# Mutating a minibinder against a Saprospiraceae Mrr domain protein

The target is a restriction endonuclease type IV Mrr domain-containing protein from Saprospiraceae, possibly just one domain of it: MMESVALPMSKDDDLIKKILDSFVSRGGYTEVKANIDGFETPSALSNKESEDRVVPDITALKRNGRWYIEVVRKDGEVERTVSKWKLLSMLGKARNGGLILMAPSGQYAFAERLTKKHDIHCKIVKM

The starting design is a helical minibinder of 65 residues: SKEEEEEIRLAFQVVRILFDEEGRSAEPELRRLASVAKRMMKRGKSADQIFNRVSDLALEALRRQ

Modelled complex:
Amino acid sequence: MMESVALPMSKDDDLIKKILDSFVSRGGYTEVKANIDGFETPSALSNKESEDRVVPDITALKRNGRWYIEVVRKDGEVERTVSKWKLLSMLGKARNGGLILMAPSGQYAFAERLTKKHDIHCKIVKM
Amino acid sequence: SKEEEEEIRLAFQVVRILFDEEGRSAEPELRRLASVAKRMMKRGKSADQIFNRVSDLALEALRRQ
């Protein structure tokens, strides 16, 4: 189950906007969708059995590859974070893209540890 | 175990999403992959190993079509 009260306009909106204005805008991405006001929301990924929904932070295309770009957050349950990253990593891989983790100050080591521990293929970028 | 069940469920979610995007039924492949997952569980493979193997096999199947 996602965070029990996951608002579309959470306080993470500033981080997503920063990524969109910098990394994404200068990175040659097209068909950009983002879970923030002013953008088309990325398609939710659902599990029929549990009605859980996973909404990526950002999706975009680059050279016909599908990229998932996620803000690293320590405030969620680790198991759910790992599951989300594994799902997005594999979906991106399937479409000639991948998962990019955008790590705010102080979050890089956390992301590196988790992705190494769970063998999650991704790129980790310091914000 | 519960951890193994969750990882198999996650891998099947990957398979369903990918096959749905292609307009293909995932059910025949899910049956084959369930057998693979079951064998891996009996051999003591970790949940992460099962997830990665099932997902990779699904990717192979999509590309062979």

The site centers on a helical stretch of the target that displays Leu87, Met90, Leu91 and Ala94 among the positive charges of Lys86, Lys93 and Arg95. Around it lie a loop running from Leu45 to Asn47, Arg66 on a strand, and His118 and Asp119. The binder meets this surface with helices 1 and 3.

Every structure and binding effect here is a computed prediction, presumably a reasonable guess, and none has been measured. Each mutant is made from the current lead, the best design so far, and compared with it.

Mutant 1. The mutation p.Ala37Gly removes a methyl group from binder helix 2, where Ala37 has no lasting contact with the target. Taken on its own, it appears to be binding-neutral in the prediction, so the starting design remains the lead. Gly37 makes no contact either. Glycine tends to weaken helices, but any such cost does not show here.

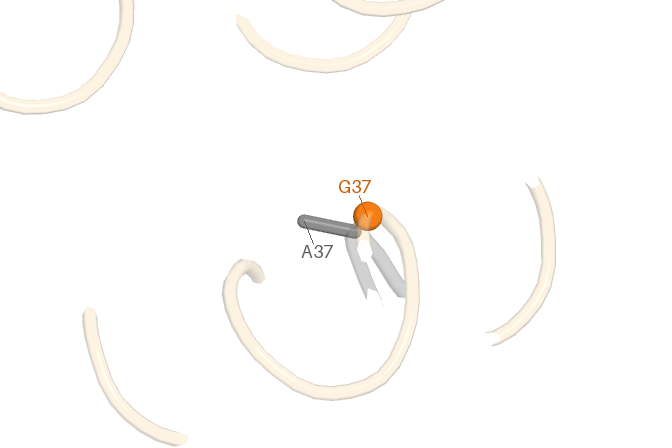
Close-up of p.Ala37Gly, with no target residue near enough to draw; in these close-ups the old side chain is gray, the new one orange and target residues blue. Each close-up shows one of several predicted models, with close polar atoms joined by dashes; only those that persist from model to model count as bonds in the text.

Mutant 2. In helix 1, p.Glu21Arg reverses the charge of a residue that forms salt bridges with target Arg66 and Arg95. Applied to this binder, it yields a much looser predicted binder and is dropped. Arg21 sits close to those same arginines, so repulsion probably replaces attraction. Binder Ile17 also loses touch with target Leu45, and binder Leu18 with target Ala94.

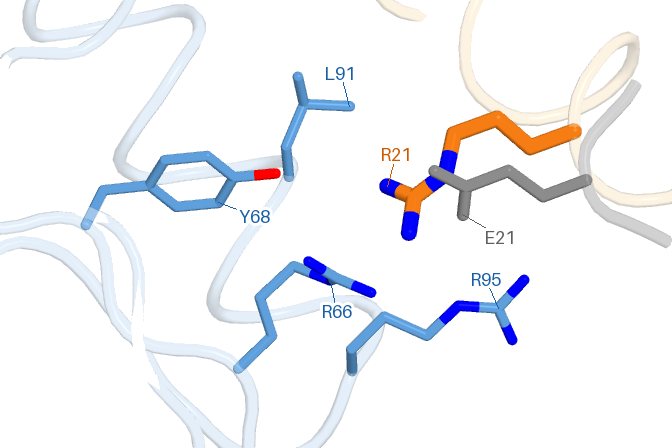
Close-up of p.Glu21Arg with target Arg66, Tyr68, Leu91 and Arg95.

Mutant 3. Binder Leu18, in helix 1, rests against target Leu91 and Ala94 and has a backbone hydrogen bond to Arg95. The modelled effect of p.Leu18Phe on binding: probable severe impairment, and the lead stands. The mutant cannot be placed on the target with confidence, so its contacts are unknown. A rigid aromatic ring may be too bulky for the space leucine occupies.

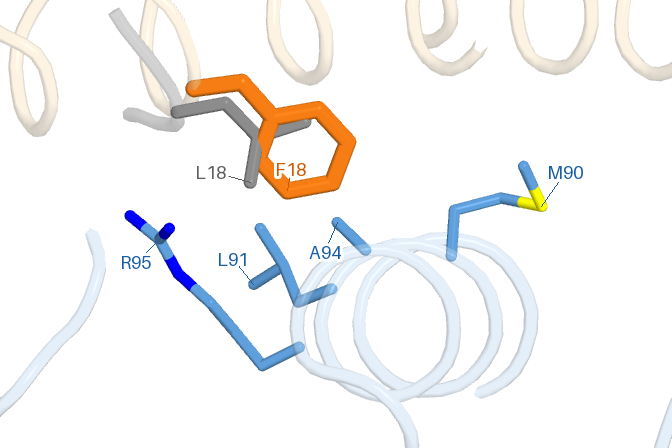
Close-up of p.Leu18Phe with target Met90, Leu91, Ala94 and Arg95.

Mutant 4. With p.Gln13Leu, a polar helix 1 residue lying against target Leu87 becomes hydrophobic. Judged against the current lead, this variant's predicted hold on the target is firmer, and it becomes the new lead. Leu13 keeps the Leu87 contact and also reaches the target's loop at Ser46 and Asn47. Leucine probably covers the greasy side chain of Leu87 better than a glutamine, whose amide prefers water.

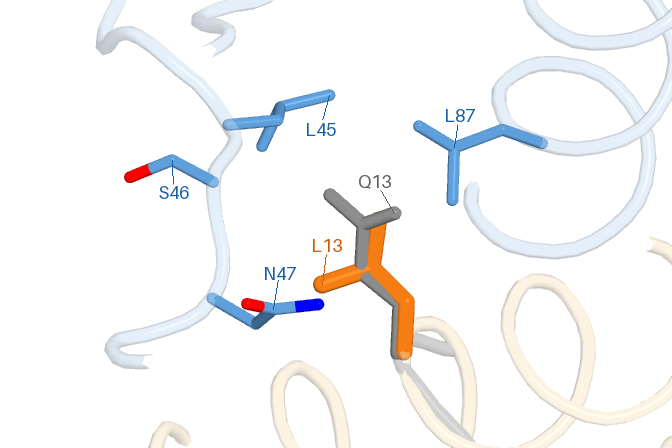
Close-up of p.Gln13Leu with target Leu45, Ser46, Asn47 and Leu87.

Mutant 5. At the same position, p.Leu13Asp puts a short acid in place of the leucine touching target Ser46, Asn47 and Leu87. Within the binder, this change sharply decreases predicted affinity, so Leu13 stays. Asp13 forms a hydrogen bond to Asn47 but gives up the packing. That bond apparently cannot pay for uncovering Leu87 and bringing a charge to a hydrophobic patch.

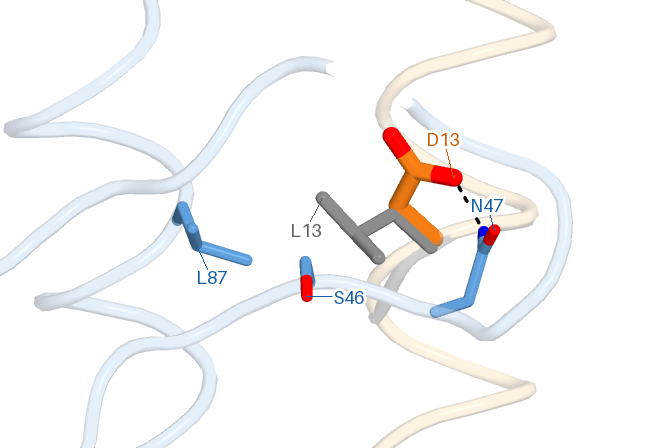
Close-up of p.Leu13Asp with target Ser46, Asn47 and Leu87.

Mutant 6. The mutation p.Leu18Trp brings the largest side chain to the helix 1 position that nestles against target Leu91 and Ala94. Taken on its own, it appears to strongly disfavor binding in the model and is not kept. Trp18 touches Ala94 and Met90 but no longer Leu91, while binder Arg63 gains a hydrogen bond to the backbone of target Lys93. Together with the phenylalanine result, this suggests that the spot has room for leucine but accommodates rings poorly.

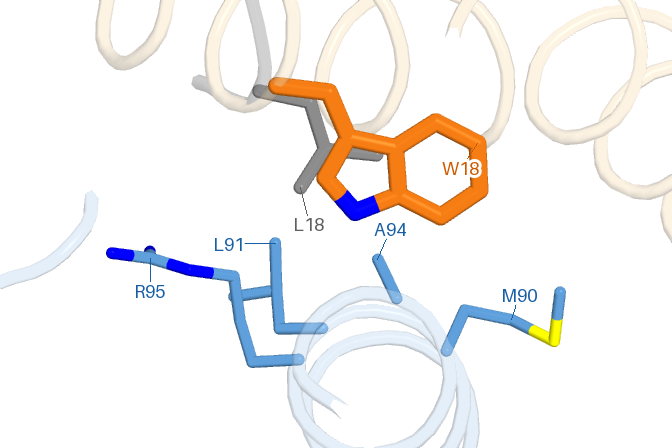
Close-up of p.Leu18Trp with target Met90, Leu91, Ala94 and Arg95.

Mutant 7. Binder Glu22, in helix 1, forms a salt bridge with target Arg95, and p.Glu22Gln keeps its shape while removing its charge. Applied to this binder, the mutation yields a looser predicted binder, and the lead is unchanged. Gln22 has no stable partner on the target, and binder Ile17 slips off target Leu45. Since the two side chains are so alike in size, the charge is probably what matters.

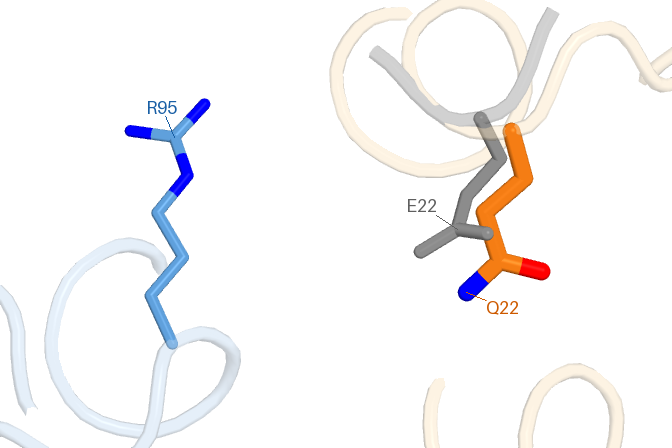
Close-up of p.Glu22Gln with target Arg95.

Mutant 8. Near the start of binder helix 3, p.Ala47Pro replaces an alanine that makes no persistent contact with the target. Its computed effect on binding: probable improvement, and this mutant takes over as the lead. Pro47 does not engage the target either, so contacts do not explain the gain. Proline often suits the first turn of a helix, and it may steady the segment carrying binder Asp48 and Phe51.

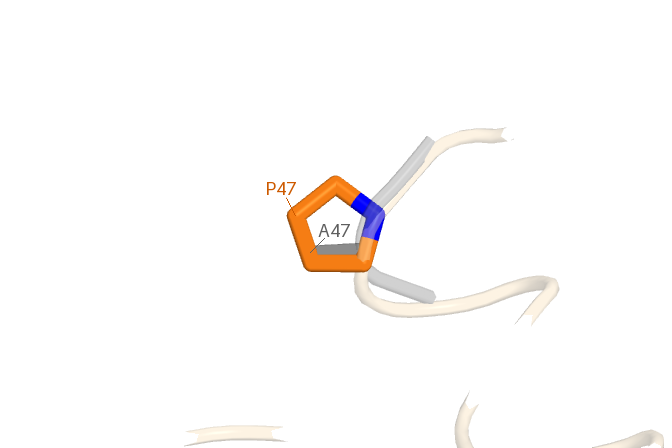
Close-up of p.Ala47Pro, with no target residue near enough to draw.

Mutant 9. The mutation p.Arg31Ala trims a long, charged side chain in helix 2 that has no regular partner on the target. Judged against the current lead, the variant's predicted hold is neither firmer nor looser, so Arg31 is retained. Ala31 also stays clear of the target. Elsewhere, binder Asn52 picks up contact with target Met90 and a hydrogen bond to the backbone of Asp119, with no evident benefit.

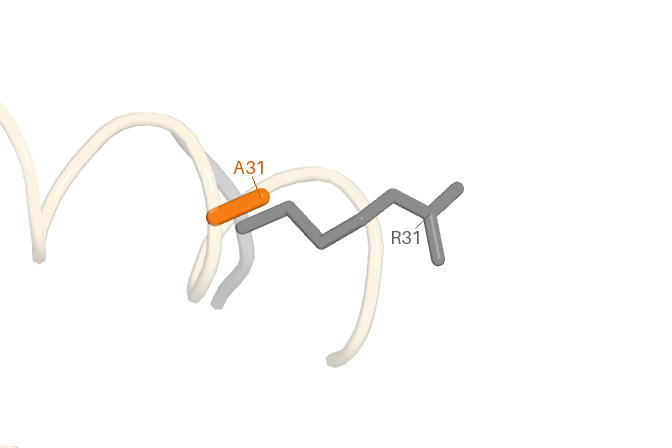
Close-up of p.Arg31Ala, with no target residue near enough to draw.

Mutant 10. Binder Ile17, in helix 1, lies against both Leu45 in the target's loop and Leu91 in its helix. Within the binder, the p.Ile17Tyr change greatly decreases expected affinity and is discarded. Tyr17 touches the same leucines, so the contacts alone do not account for the loss. A large ring with a polar hydroxyl may fit there less comfortably than compact isoleucine.

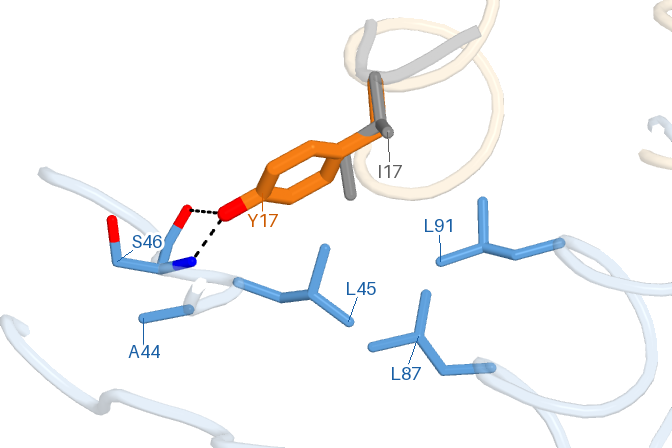
Close-up of p.Ile17Tyr with target Ala44, Leu45, Ser46, Leu87 and Leu91.

Mutant 11. In helix 3, p.Leu59Ile moves the branch point of a side chain that leans on target Lys93 and Ala94. Taken on its own, it appears to favor binding in the prediction, and it joins Leu13 and Pro47 in the new lead. Ile59 keeps the same partners. Binder Asn52 gains contact with target Met90 and a hydrogen bond to the Asp119 backbone, and binder Arg63 bonds to the Lys93 backbone. Isoleucine may seat the helix better, though those extra contacts also appeared in mutants 6 or 9 without an improvement.

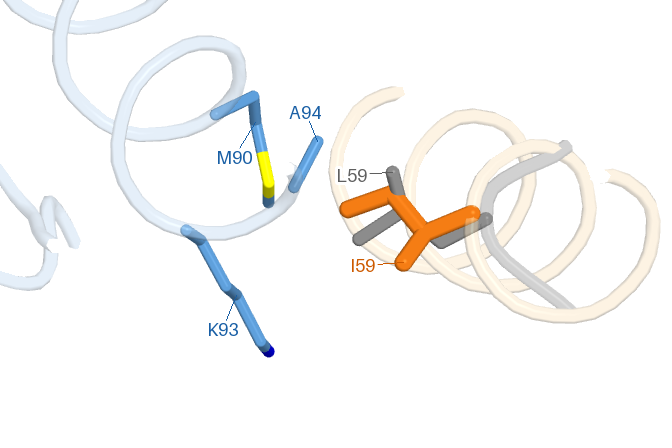
Close-up of p.Leu59Ile with target Met90, Lys93 and Ala94.

Mutant 12. The mutation p.Ala26Pro places a proline early in helix 2, where the alanine has no sustained target contact. Applied to this binder, it yields a predicted equivalent of the current lead and is not adopted. Pro26 is likewise out of contact. Binder Glu6, which in the lead sits near the like-charged target Glu79, no longer does so, but this brings no clear reward.

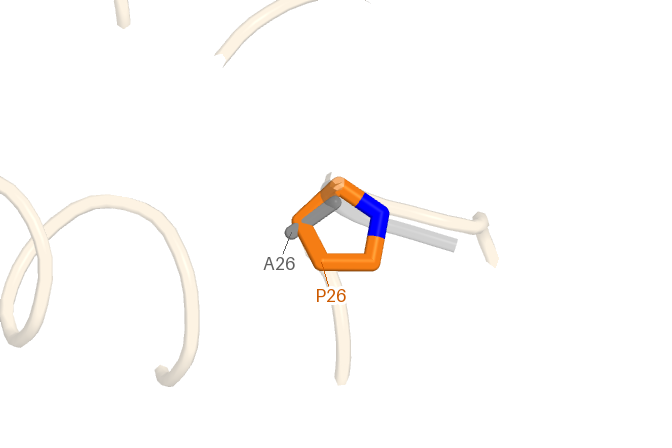
Close-up of p.Ala26Pro, with no target residue near enough to draw.

Mutant 13. Binder Glu7, in helix 1, forms a salt bridge with target Lys86, and p.Glu7Asp shortens it by one carbon. The predicted effect on binding: probable wash, so Glu7 stays. Asp7 still pairs with Lys86, whose long, flexible side chain can presumably meet either acid.

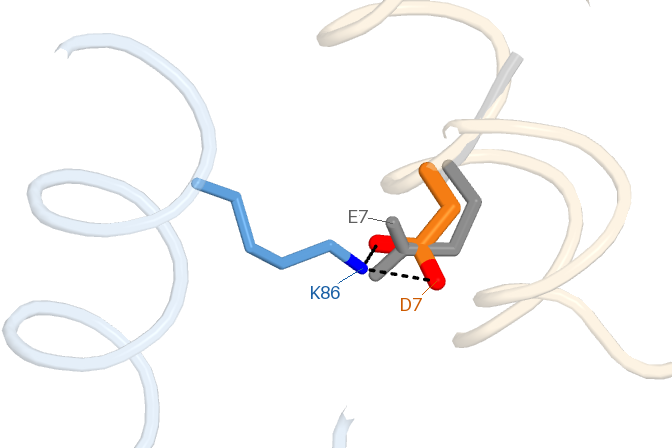
Close-up of p.Glu7Asp with target Lys86.

Mutant 14. In helix 3, p.Ser55Ala removes the hydroxyl from a small residue sitting against target Met90. Judged against the current lead, this variant's modelled hold is about the same, and the lead does not change. Ala55 touches Met90 just as serine does, which suggests the hydroxyl contributes little.

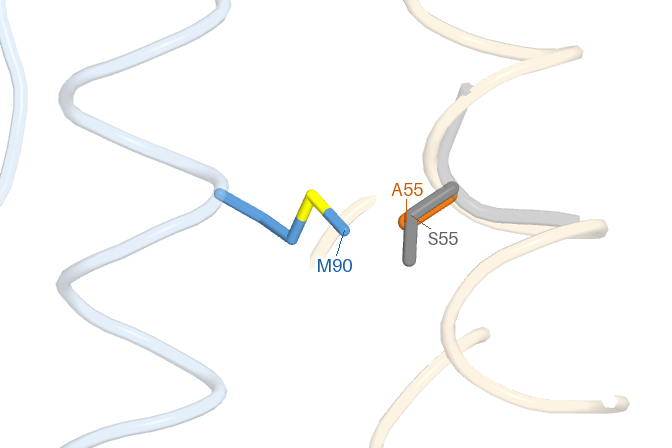
Close-up of p.Ser55Ala with target Met90.

Mutant 15. The mutation p.Ala34Ser adds a hydroxyl to a helix 2 residue that does not normally touch the target. Within the binder, the change leaves predicted affinity essentially unaltered and is not carried forward. Ser34 finds no partner on the target. Binder Arg9 gains a salt bridge with target Glu49, and binder Glu6 moves clear of target Glu79, but these peripheral shifts seem to count for little.

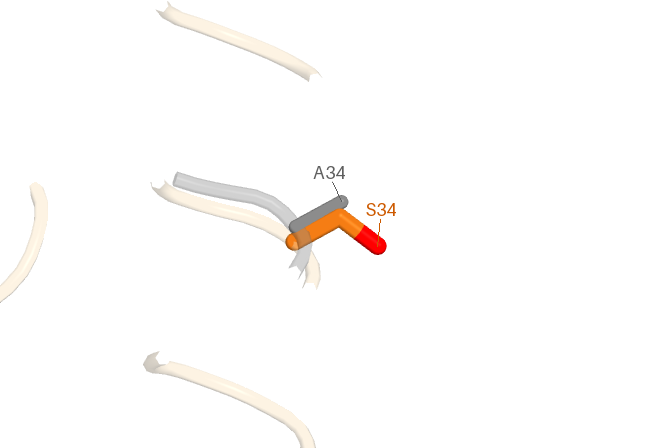
Close-up of p.Ala34Ser, with no target residue near enough to draw.

Mutant 16. Binder Phe51, in helix 3, lays its ring against target Lys86 and Met90. Taken on its own, p.Phe51Leu appears to disfavor binding heavily in the model, so the phenylalanine stays. Leu51 keeps no firm contact with the target. Binder Asn52 loses Met90 and the Asp119 backbone, and binder Arg63 loses the Lys93 backbone. Leucine probably lacks the reach and broad face needed to anchor helix 3 here.

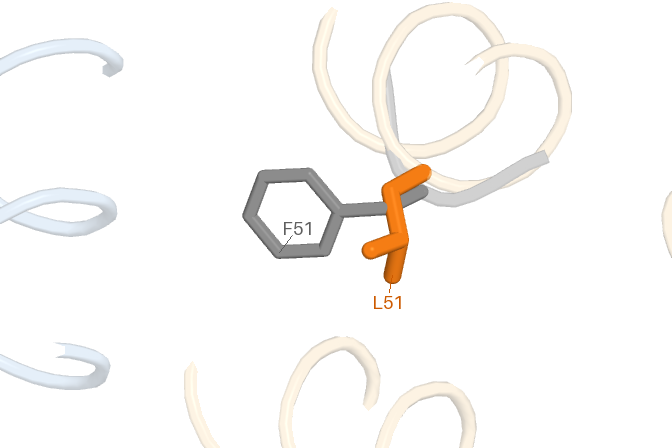
Close-up of p.Phe51Leu, with the old binder overlaid on the new pose and no target residue near enough to draw.

Mutant 17. With p.Glu22Leu, the helix 1 acid that pairs with target Arg95 becomes a hydrophobic residue. Applied to this binder, the mutation yields a far looser predicted binder and is set aside. Leu22 makes no lasting target contact, and binder Glu6 leaves the vicinity of target Glu79. As with glutamine, the missing salt bridge is the likely cause, and a nonpolar side chain may be an even poorer neighbor for the arginine's charge.

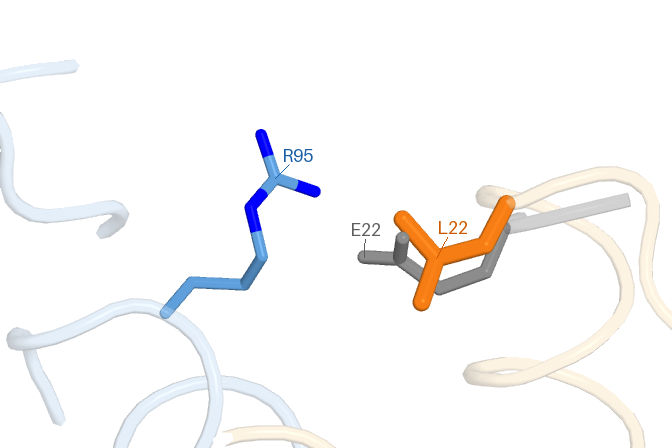
Close-up of p.Glu22Leu with target Arg95.

Mutant 18. The mutation p.Glu7Gly removes the whole helix 1 side chain that pairs with target Lys86. Its computed effect on binding: probable wash, leaving the lead as it is. Gly7 loses the salt bridge, while binder Leu13 regains a contact with target Ser46 that the lead no longer shows. With aspartate also tolerated, this bridge looks dispensable, perhaps because binder Asp48 pairs with Lys86 as well.

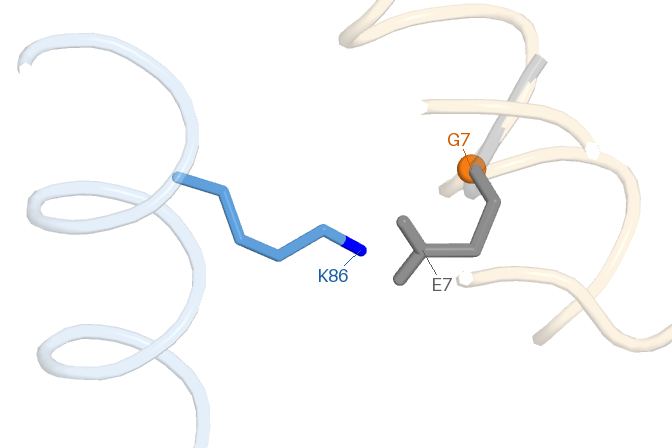
Close-up of p.Glu7Gly with target Lys86.

Mutant 19. In helix 3, p.Phe51Ala cuts the ring resting on target Lys86 and Met90 down to a methyl group. Judged against the current lead, the variant's predicted hold is much looser, and it is not kept. Ala51 only grazes Met90, and helix 1 shifts as well. Binder Leu10 leaves target Ser83, which now hydrogen bonds with binder Glu6, and binder Val14 trades target Leu87 for Leu91. As with leucine, losing the ring seems to unsettle the wider interface.

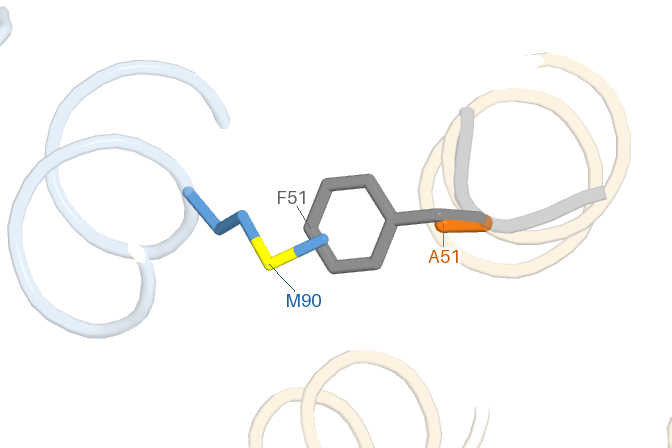
Close-up of p.Phe51Ala with target Met90, with the old binder overlaid on the new pose.

The best design overall carries p.Gln13Leu, p.Ala47Pro and p.Leu59Ile. It is predicted to bind far better than the starting design, and its interface is modelled with confidence.

Its sequence is: SKEEEEEIRLAFLVVRILFDEEGRSAEPELRRLASVAKRMMKRGKSPDQIFNRVSDLAIEALRRQ

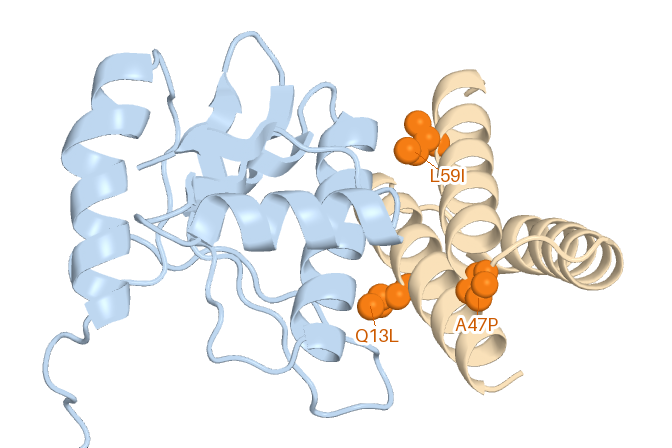
The whole final complex, with the target pale blue, the binder pale orange and the side chains that differ from the start as orange spheres.

So what does this target want? The predictions favor closely fitted hydrophobic side chains over its Leu87, Met90, Leu91 and Ala94. On binder helix 1, that means leucine at 13, isoleucine at 17 and leucine at 18. On helix 3, it means the ring of Phe51 against target Lys86 and Met90, isoleucine at 59, and a proline at 47 that probably helps indirectly. Serine and alanine serve equally at 55.

The predictions also favor acids at binder positions 21 and 22, facing the target's arginine patch of Arg66 and Arg95. The salt bridge from position 7 appears optional, and the helix 2 mutations tried make little difference. Binder Leu10, Val14, Asp48, Asn52, Asp56 and Arg63 also contact the target, but their importance is untested. The changes the predictions argue against are aromatic rings at 17 or 18, an acid at 13, a positive charge at 21, loss of the charge at 22, and a smaller aliphatic side chain in place of Phe51.